How can a small protein cover a greasy stretch of helix while also satisfying the charged side chains around it? That was the problem posed by this site on the MEIS N-terminal domain of psa-3, a transcriptional coregulator from Caenorhabditis elegans.

The target sequence: TDDIKRLFQSLEQRGVQLSSNRDEVDELMETAILALRTCMVELERVYSLMESFKAKYLATLRRTVCHEALV

The starting minibinder, 75 residues long: SSRHEMYAAQFVALLKEFKNKGYPIDIVIAAFAEAAKSKPKAGKEVKKIFKRLLKKNGGKDEEINEIIKKIIDAL

This is the structural model for those sequences.
């Protein structure tokens, strides 16, 4: 039982050390990952807005072409 | 460390996803390299981490290897 507790304490200490001893490599990598994930979310939003705009633009063109053919 | 290798693998996987969606990865890699150069000690360690990751991947996924090589070359 003491061996299992020592293992858990060792793993917890390593986890706490990694978390509380966050070094410059951690900062660089965590920032890079967060920035890339954020960029992907923002690009998906832009793409979605562009698709909505394209749909409206195409509908406008179709109405304009139809109107010109009637005039 | 195992933590740092995990981060490196996550970054590469995200870059692969980014590339597969048609987005330019070279711009992201250049920005990452610029950030790494502002922290020279961390940048050197990160380069070593990606070199180890390349060896560990061992040619299992050619696209992943290409991405890792681009990162190493930029650092």
């Amino acid at each position: 039982t003491d061996d299992i507790k020592r293992l858990f304490q060792s793993l917890e200490q390593r986890g706490v050390q990694l978390s509380s001893n966050r070094d410059e490599v951690d900062e660089l990598m965590e920032t890079a990952i967060l920035a890339l994930r954020t960029c992907m979310v923002e690009l998906e939003r832009v793409y979605s807005l562009m698709e909505s705009f394209k749909a409206k633009y195409l509908a406008t063109l179709r109405r304009t072409v139809c109107h010109e053919a009637l005039v | 460390s195992s933590r740092h290798e995990m981060y490196a693998a996550q970054f590469v996987a995200l870059l692969k996803e980014f590339k597969n969606k048609g987005y330019p990865i070279d711009i992201v890699i250049a920005a990452f390299a610029e950030a790494a150069k502002s922290k020279p000690k961390a940048g050197k360690e990160v380069k070593k981490i990606f070199k180890r990751l390349l060896k560990k991947n061992g040619g299992k996924d050619e696209e992943i290897n290409e991405i890792i090589k681009k990162i190493i070359d930029a650092l």

The binder's first helix laid Tyr7, Phe11, Leu14 and Phe18 along the target's Met29, Ile33, Leu36, Met40 and Leu43. At either end, binder Arg3 and Lys21 formed salt bridges with target Asp26 and Glu44, respectively. Every structure and every shift in binding described here came from computation, and none was checked by experiment.

## Variant 1

We begin with Leu14Ile, Tyr23Leu and Val28Glu. On the target, Leu14 had touched Ile33, Leu36 and Arg37, Tyr23 had touched Leu43, and Val28 had touched Leu36.

Predicted affinity was essentially unchanged, and the starting design remained the running best. Ile14 traded target Ile33 for Met40, Leu23 added Glu44 and Tyr47, and Glu28 added Cys39. Packing lost elsewhere may have offset the gains.

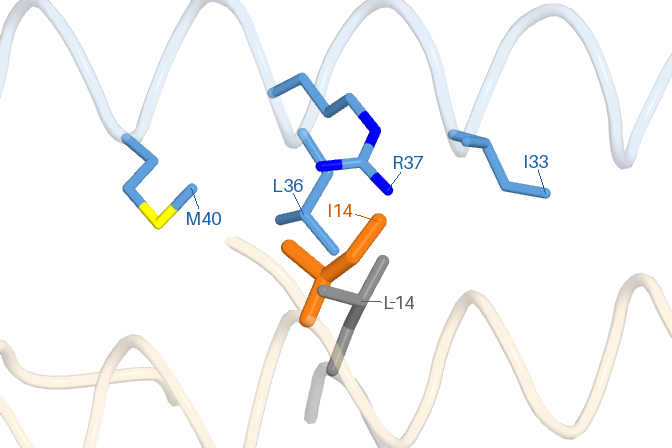
Leu14Ile, with the old side chain gray, the new one orange, and target Ile33, Leu36, Arg37 and Met40 blue. Here and below, any dashes link polar atoms that lie close in one sampled model; the discussion ignores those that don't recur across predictions.

## Variant 2

Next came Lys21Met, Glu34Asp, Glu45Lys and Phe50Tyr. Besides its salt bridge, Lys21 had rested on target Met40. Glu45 had met target Val25, Phe50 had met Met29, and Glu34 had no lasting contact.

This variant was predicted to bind more tightly and became the running best. Yet the salt bridge was gone, and Met21 and Tyr50 only grazed the target, so the contacts did not explain the gain.

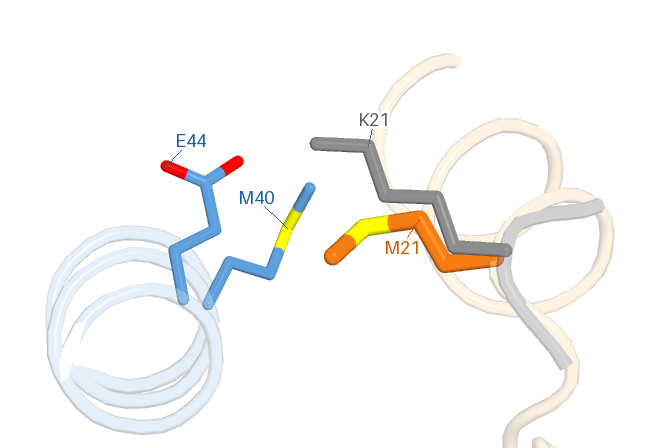
Lys21Met beside target Met40 and Glu44.

## Variant 3

His4Lys, Phe11Trp and Ala42Tyr followed. His4 had hydrogen-bonded to target Asp23 and Asp26, Phe11 had covered Met29, Ala32, Ile33 and Leu36, and Ala42 had touched Glu24 and Val25.

Predicted affinity decreased. Lys4 formed salt bridges with both aspartates, and the new aromatics each made a hydrogen bond, but Trp11 lost target Met29 and Leu36. Polar gains perhaps could not repay lost hydrophobic packing.

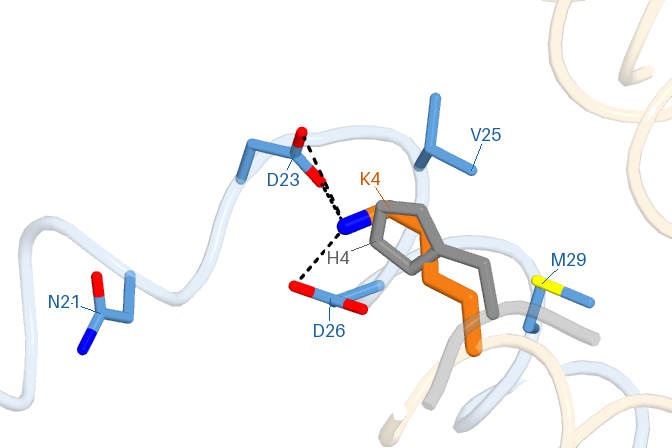
His4Lys among target Asn21, Asp23, Val25, Asp26 and Met29.

## Variant 4

His4Arg changed the same aspartate partner, now alongside Tyr7Arg and Phe18Trp. Tyr7 had lain across target Asp26, Met29, Glu30 and Ile33, and Phe18 across Leu36, Cys39, Met40 and Leu43.

The set was predicted to weaken binding greatly. No reliable pose emerged, so we can only suspect that charge or extra bulk suited the hydrophobic strip poorly.

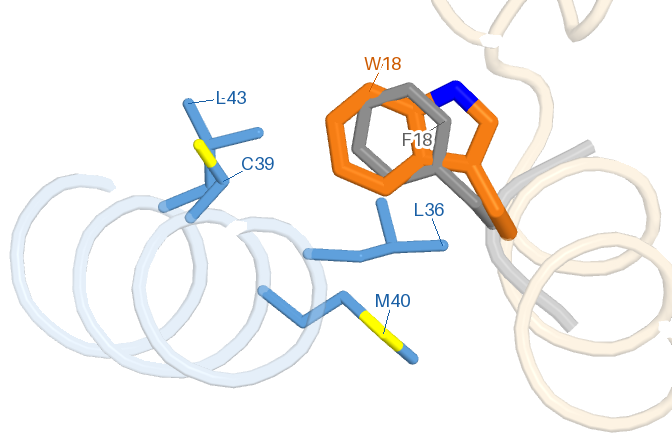
Phe18Trp with target Leu36, Cys39, Met40 and Leu43.

## Variant 5

Consider Met21Lys, Tyr23Phe and Ala31His. Met21 had brushed target Met40 and Glu44, Tyr23 had leaned on Leu43, and Ala31 had no regular partner.

Predicted binding held about level, and the running best stayed. Lys21 recovered its salt bridge, Phe23 kept target Leu43, and His31 reached Lys5 and Phe8. That bridge thus seemed not to be decisive, as is common for exposed ion pairs.

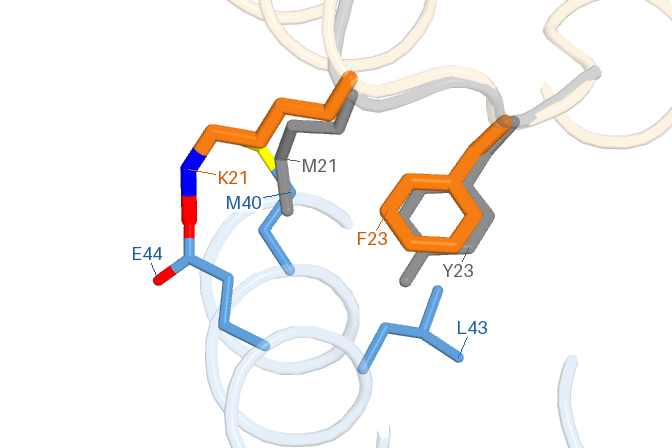
Met21Lys and Tyr23Phe near target Met40, Leu43 and Glu44, with the old binder laid onto the new pose.

## Variant 6

This variant combined Gln10Ile, Glu17Lys, Lys48Arg and Tyr50Phe. Gln10 had skimmed target Ile33 and Arg37, Glu17 had touched Met40, and Tyr50 had grazed Met29, while Lys48 was unengaged.

It was inferior by the score. Ile10 and Lys17 reached target Leu7, Leu11 and Ile4 between them, while binder Leu14 lost Ile33 and Arg37. The binder may have been drawn toward the target's N-terminal helix at the expense of its central packing.

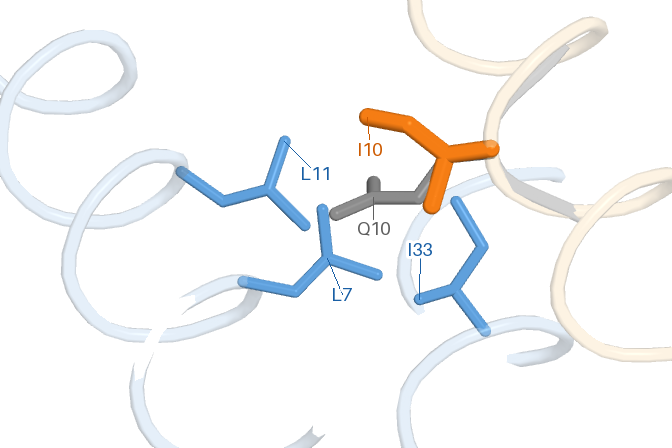
Gln10Ile with target Leu7, Leu11 and Ile33, the old binder superposed on the new pose.

## Variant 7

Then came His4Asn, Val28Trp and Ala35Ile. His4 had held the two target aspartates, Val28 had touched target Leu36, and binder Ala35 had just reached target Leu28.

Together they were predicted to diminish binding. Asn4 kept the hydrogen bonds, Trp28 spread over target residues including Ile4, Phe8 and Cys39, and Ile35 met Phe8. These richer contacts left the decline unexplained.

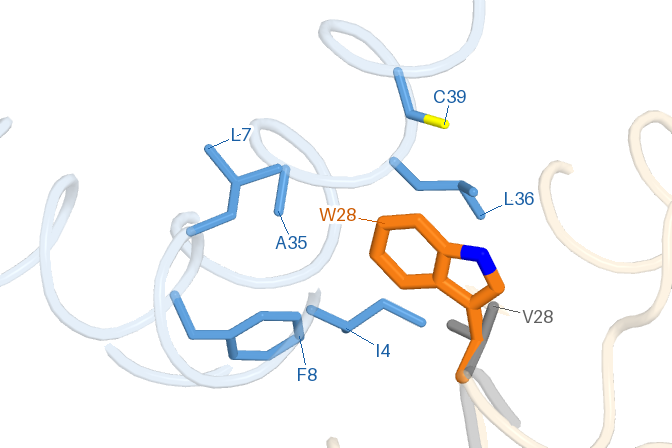
Val28Trp amid target Ile4, Leu7, Phe8, Ala35, Leu36 and Cys39, the old binder overlaid on the new pose.

## Variant 8

Here the substitutions were Gln10Val, Lys39Ile, Ala42Leu and Gly43Tyr. Gln10 had lightly met target Ile33 and Arg37, Lys39 had lain against Glu27, and Ala42 against Glu24 and Val25. Gly43 had no stable contact.

The variant was predicted to bind more weakly. Leu42 added target Leu28, but Ile39 left Glu27. Val10 reached the target's N-terminal helix and binder Leu14 again lost Arg37, suggesting a similar drift.

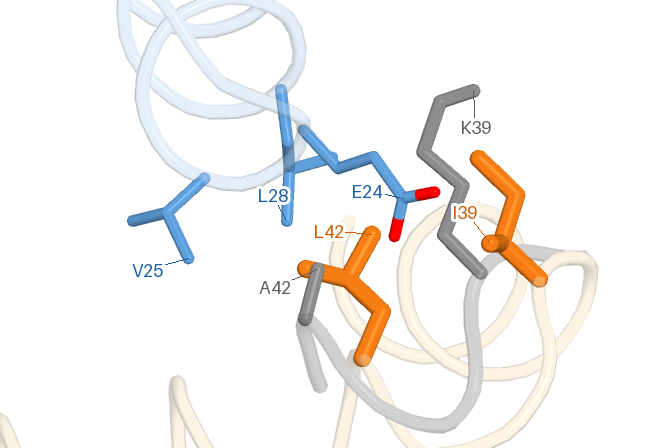
Ala42Leu and Lys39Ile by target Glu24, Val25 and Leu28, the old binder superposed on the new pose.

## Variant 9

Now take Ala8Val, Phe18Tyr and Tyr23Met. Ala8 had scarcely reached target Met29, Phe18 had covered Leu36, Cys39, Met40 and Leu43, and Tyr23 had shared Leu43.

Predicted affinity increased slightly, giving a new running best. Val8 settled against target Met29, Tyr18 kept all its partners but Cys39, and Met23 held Leu43. Binder Leu14 and Met21 gained Met40 and Leu43, respectively, so a snugger fit along the strip was a plausible cause.

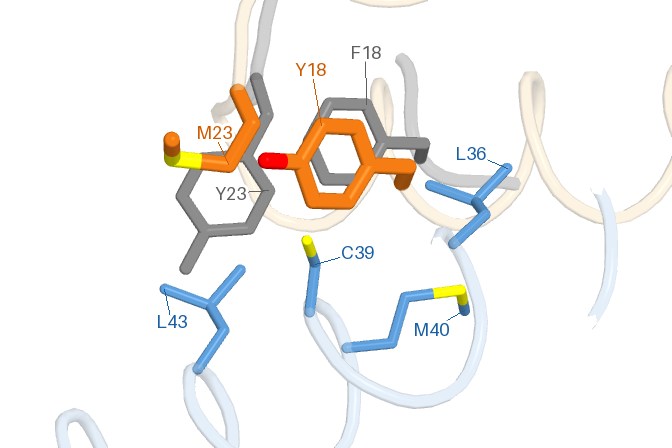
Phe18Tyr and Tyr23Met against target Leu36, Cys39, Met40 and Leu43.

## Variant 10

Gln10Ile returned, with Met21Asn, Ile29Leu and Lys60Glu. Gln10 had touched target Ile33, while Met21 had contacted Met40 and Leu43 and made a backbone hydrogen bond with Tyr47. The other two had no persistent contacts.

These substitutions were predicted to weaken binding. Ile10 again found target Leu7 and Leu11, and both Asn21 and binder Tyr18 lost Met40. Each aliphatic replacement at position 10 had now coincided with binder Leu14 leaving target Arg37, though none was tested alone.

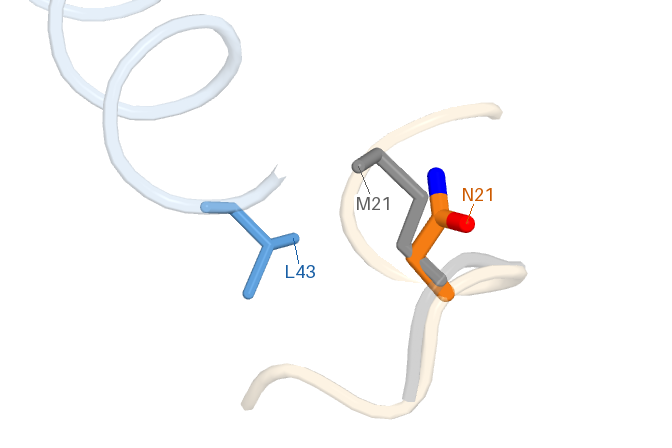
Met21Asn beside target Leu43, the old binder overlaid on the new pose.

## Variant 11

The next set was Arg3Lys, Glu17Val, Met21Asn and Met23Phe. Arg3 had paired with target Asp26, Glu17 had touched Met40 near the like-charged Glu44, and both methionines had rested on Leu43.

Predicted affinity fell sharply, and the binder could not be placed with confidence. Disturbing both ends of its first helix at once may have been too much.

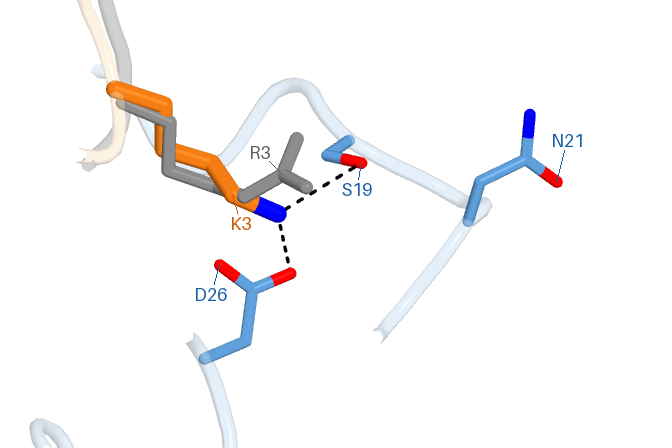
Arg3Lys near target Ser19, Asn21 and Asp26, the old binder superposed on the new pose.

## Variant 12

What about Ala13Gly, Lys19Arg, Ala35Lys and Ile71Val? Of these binder residues, only Ala35 had even a faint regular contact, with target Leu28.

The combination was predicted to boost binding slightly and became the running best. Lys35 lay against target Leu28 and formed a salt bridge with Glu12, using both its hydrocarbon stem and its charged tip. It was the likeliest contributor, since the other substitutions stayed off the target, although binder Glu17 also no longer sat close to target Glu44.

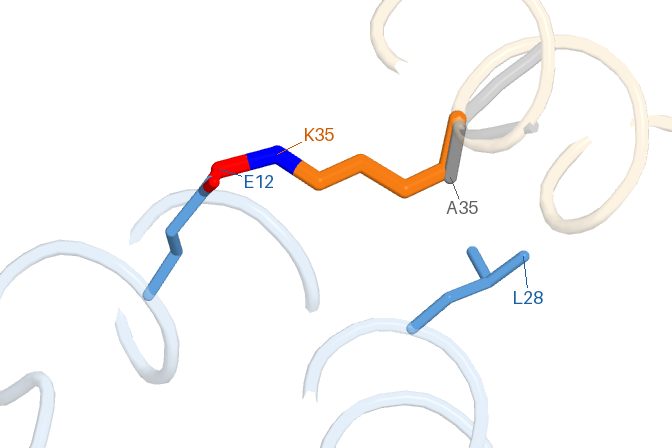
Ala35Lys with target Glu12 and Leu28, the old binder overlaid on the new pose.

## Variant 13

Arg3Trp, Phe11Ser and Val46Arg came together. Arg3 had bridged to target Asp26, Phe11 had covered the middle of the strip, and Val46 had touched target Met29.

This variant was far inferior by the score and gave no trustworthy pose. Losing a salt bridge, removing a central ring and putting charge beside a methionine could each have contributed.

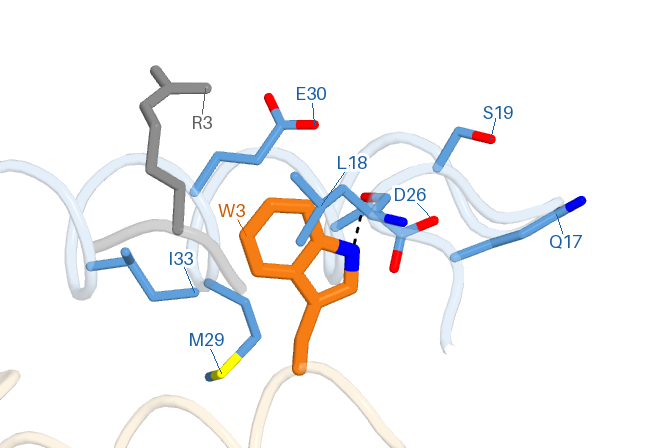
Arg3Trp with target residues including Asp26, Met29 and Glu30, the old binder superposed on the new pose.

## Variant 14

Another variant carried Met21Asp, Phe32Ile, Lys45Glu and Val46Trp. Met21 had lain on target Met40 and Leu43, Phe32 on Leu28, Met29 and Ala32, Lys45 on Val25, and Val46 on Met29.

It was predicted to bind much more weakly, with its placement uncertain. The acidic target may have repelled the new carboxylates, or the reshaped side chains may have fitted poorly around its Met29.

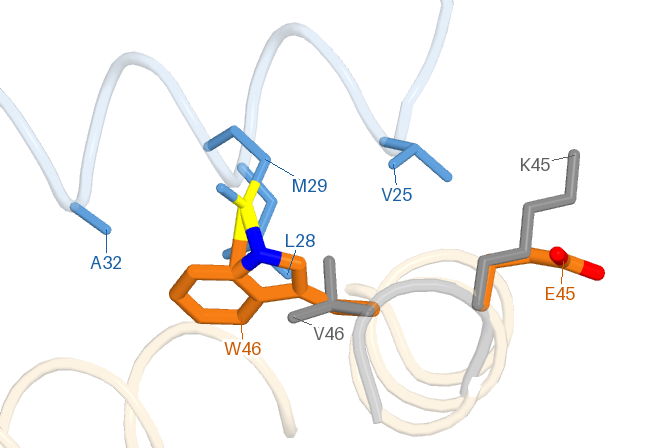
Val46Trp and Lys45Glu by target Val25, Leu28, Met29 and Ala32, the old binder overlaid on the new pose.

## Variant 15

We turn to Val8Arg, Gln10Tyr, Leu14Tyr and Gly43Trp. Val8 had touched target Met29, Gln10 had touched Ile33, Leu14 had spanned Ile33, Leu36, Arg37 and Met40, and Gly43 had brushed Leu28.

The set was predicted to diminish binding severely. No dependable contacts could be read, but every substitution added bulk, making crowding a reasonable guess.

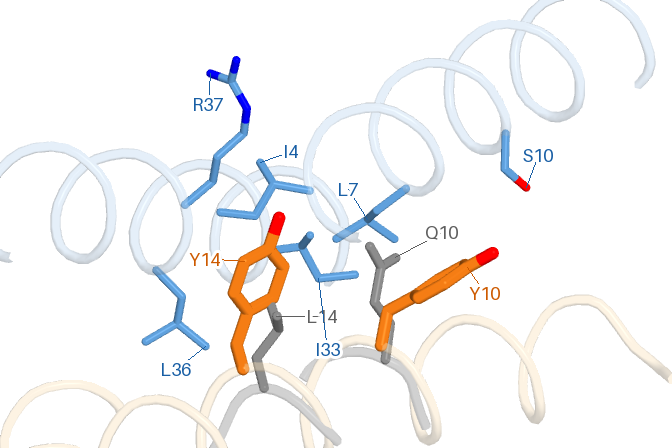
Leu14Tyr and Gln10Tyr among target Ile4, Leu7, Ser10, Ile33, Leu36 and Arg37, the old binder superposed on the new pose.

## What the target favored

The overall best was variant 12, which also carried the substitutions of variants 2 and 9. It was predicted to bind far more tightly than the start, with moderate confidence in the modelled interface.

Its sequence: SSRHEMYVAQFVGLLKEYRNMGMPIDIVIAAFADKAKSKPKAGKKVKKIYKRLLKKNGGKDEEINEIIKKVIDAL

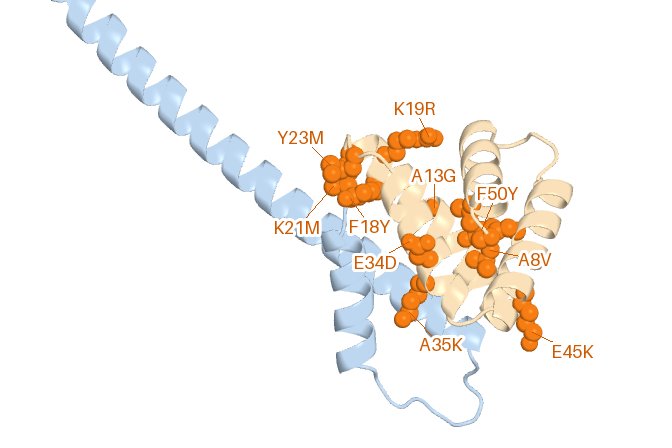
The final complex, with the target pale blue, the binder pale orange, and side chains that differ from the start as orange spheres.

Because substitutions always came in groups, lessons about single positions remain inferences. The predictions favored aromatics at binder positions 7, 11, 18 and 32, with moderate aliphatic side chains at 8, 14 and 46, covering the target from Leu28 to Leu43. Flexible methionines at binder positions 21 and 23 completed that cover. Around the rim, they favored complementary polar groups: binder Arg3 and His4 at target Asp26 and Asp23, binder Lys35 and Lys39 at target Glu12, and binder Asp34 at target Lys5.

They disfavored sets that made binder Gln10 hydrophobic, put tryptophan into the interface, or placed arginine against target Met29. Above all, the predictions favored a close fit along the hydrophobic strip, with charges kept at its edges.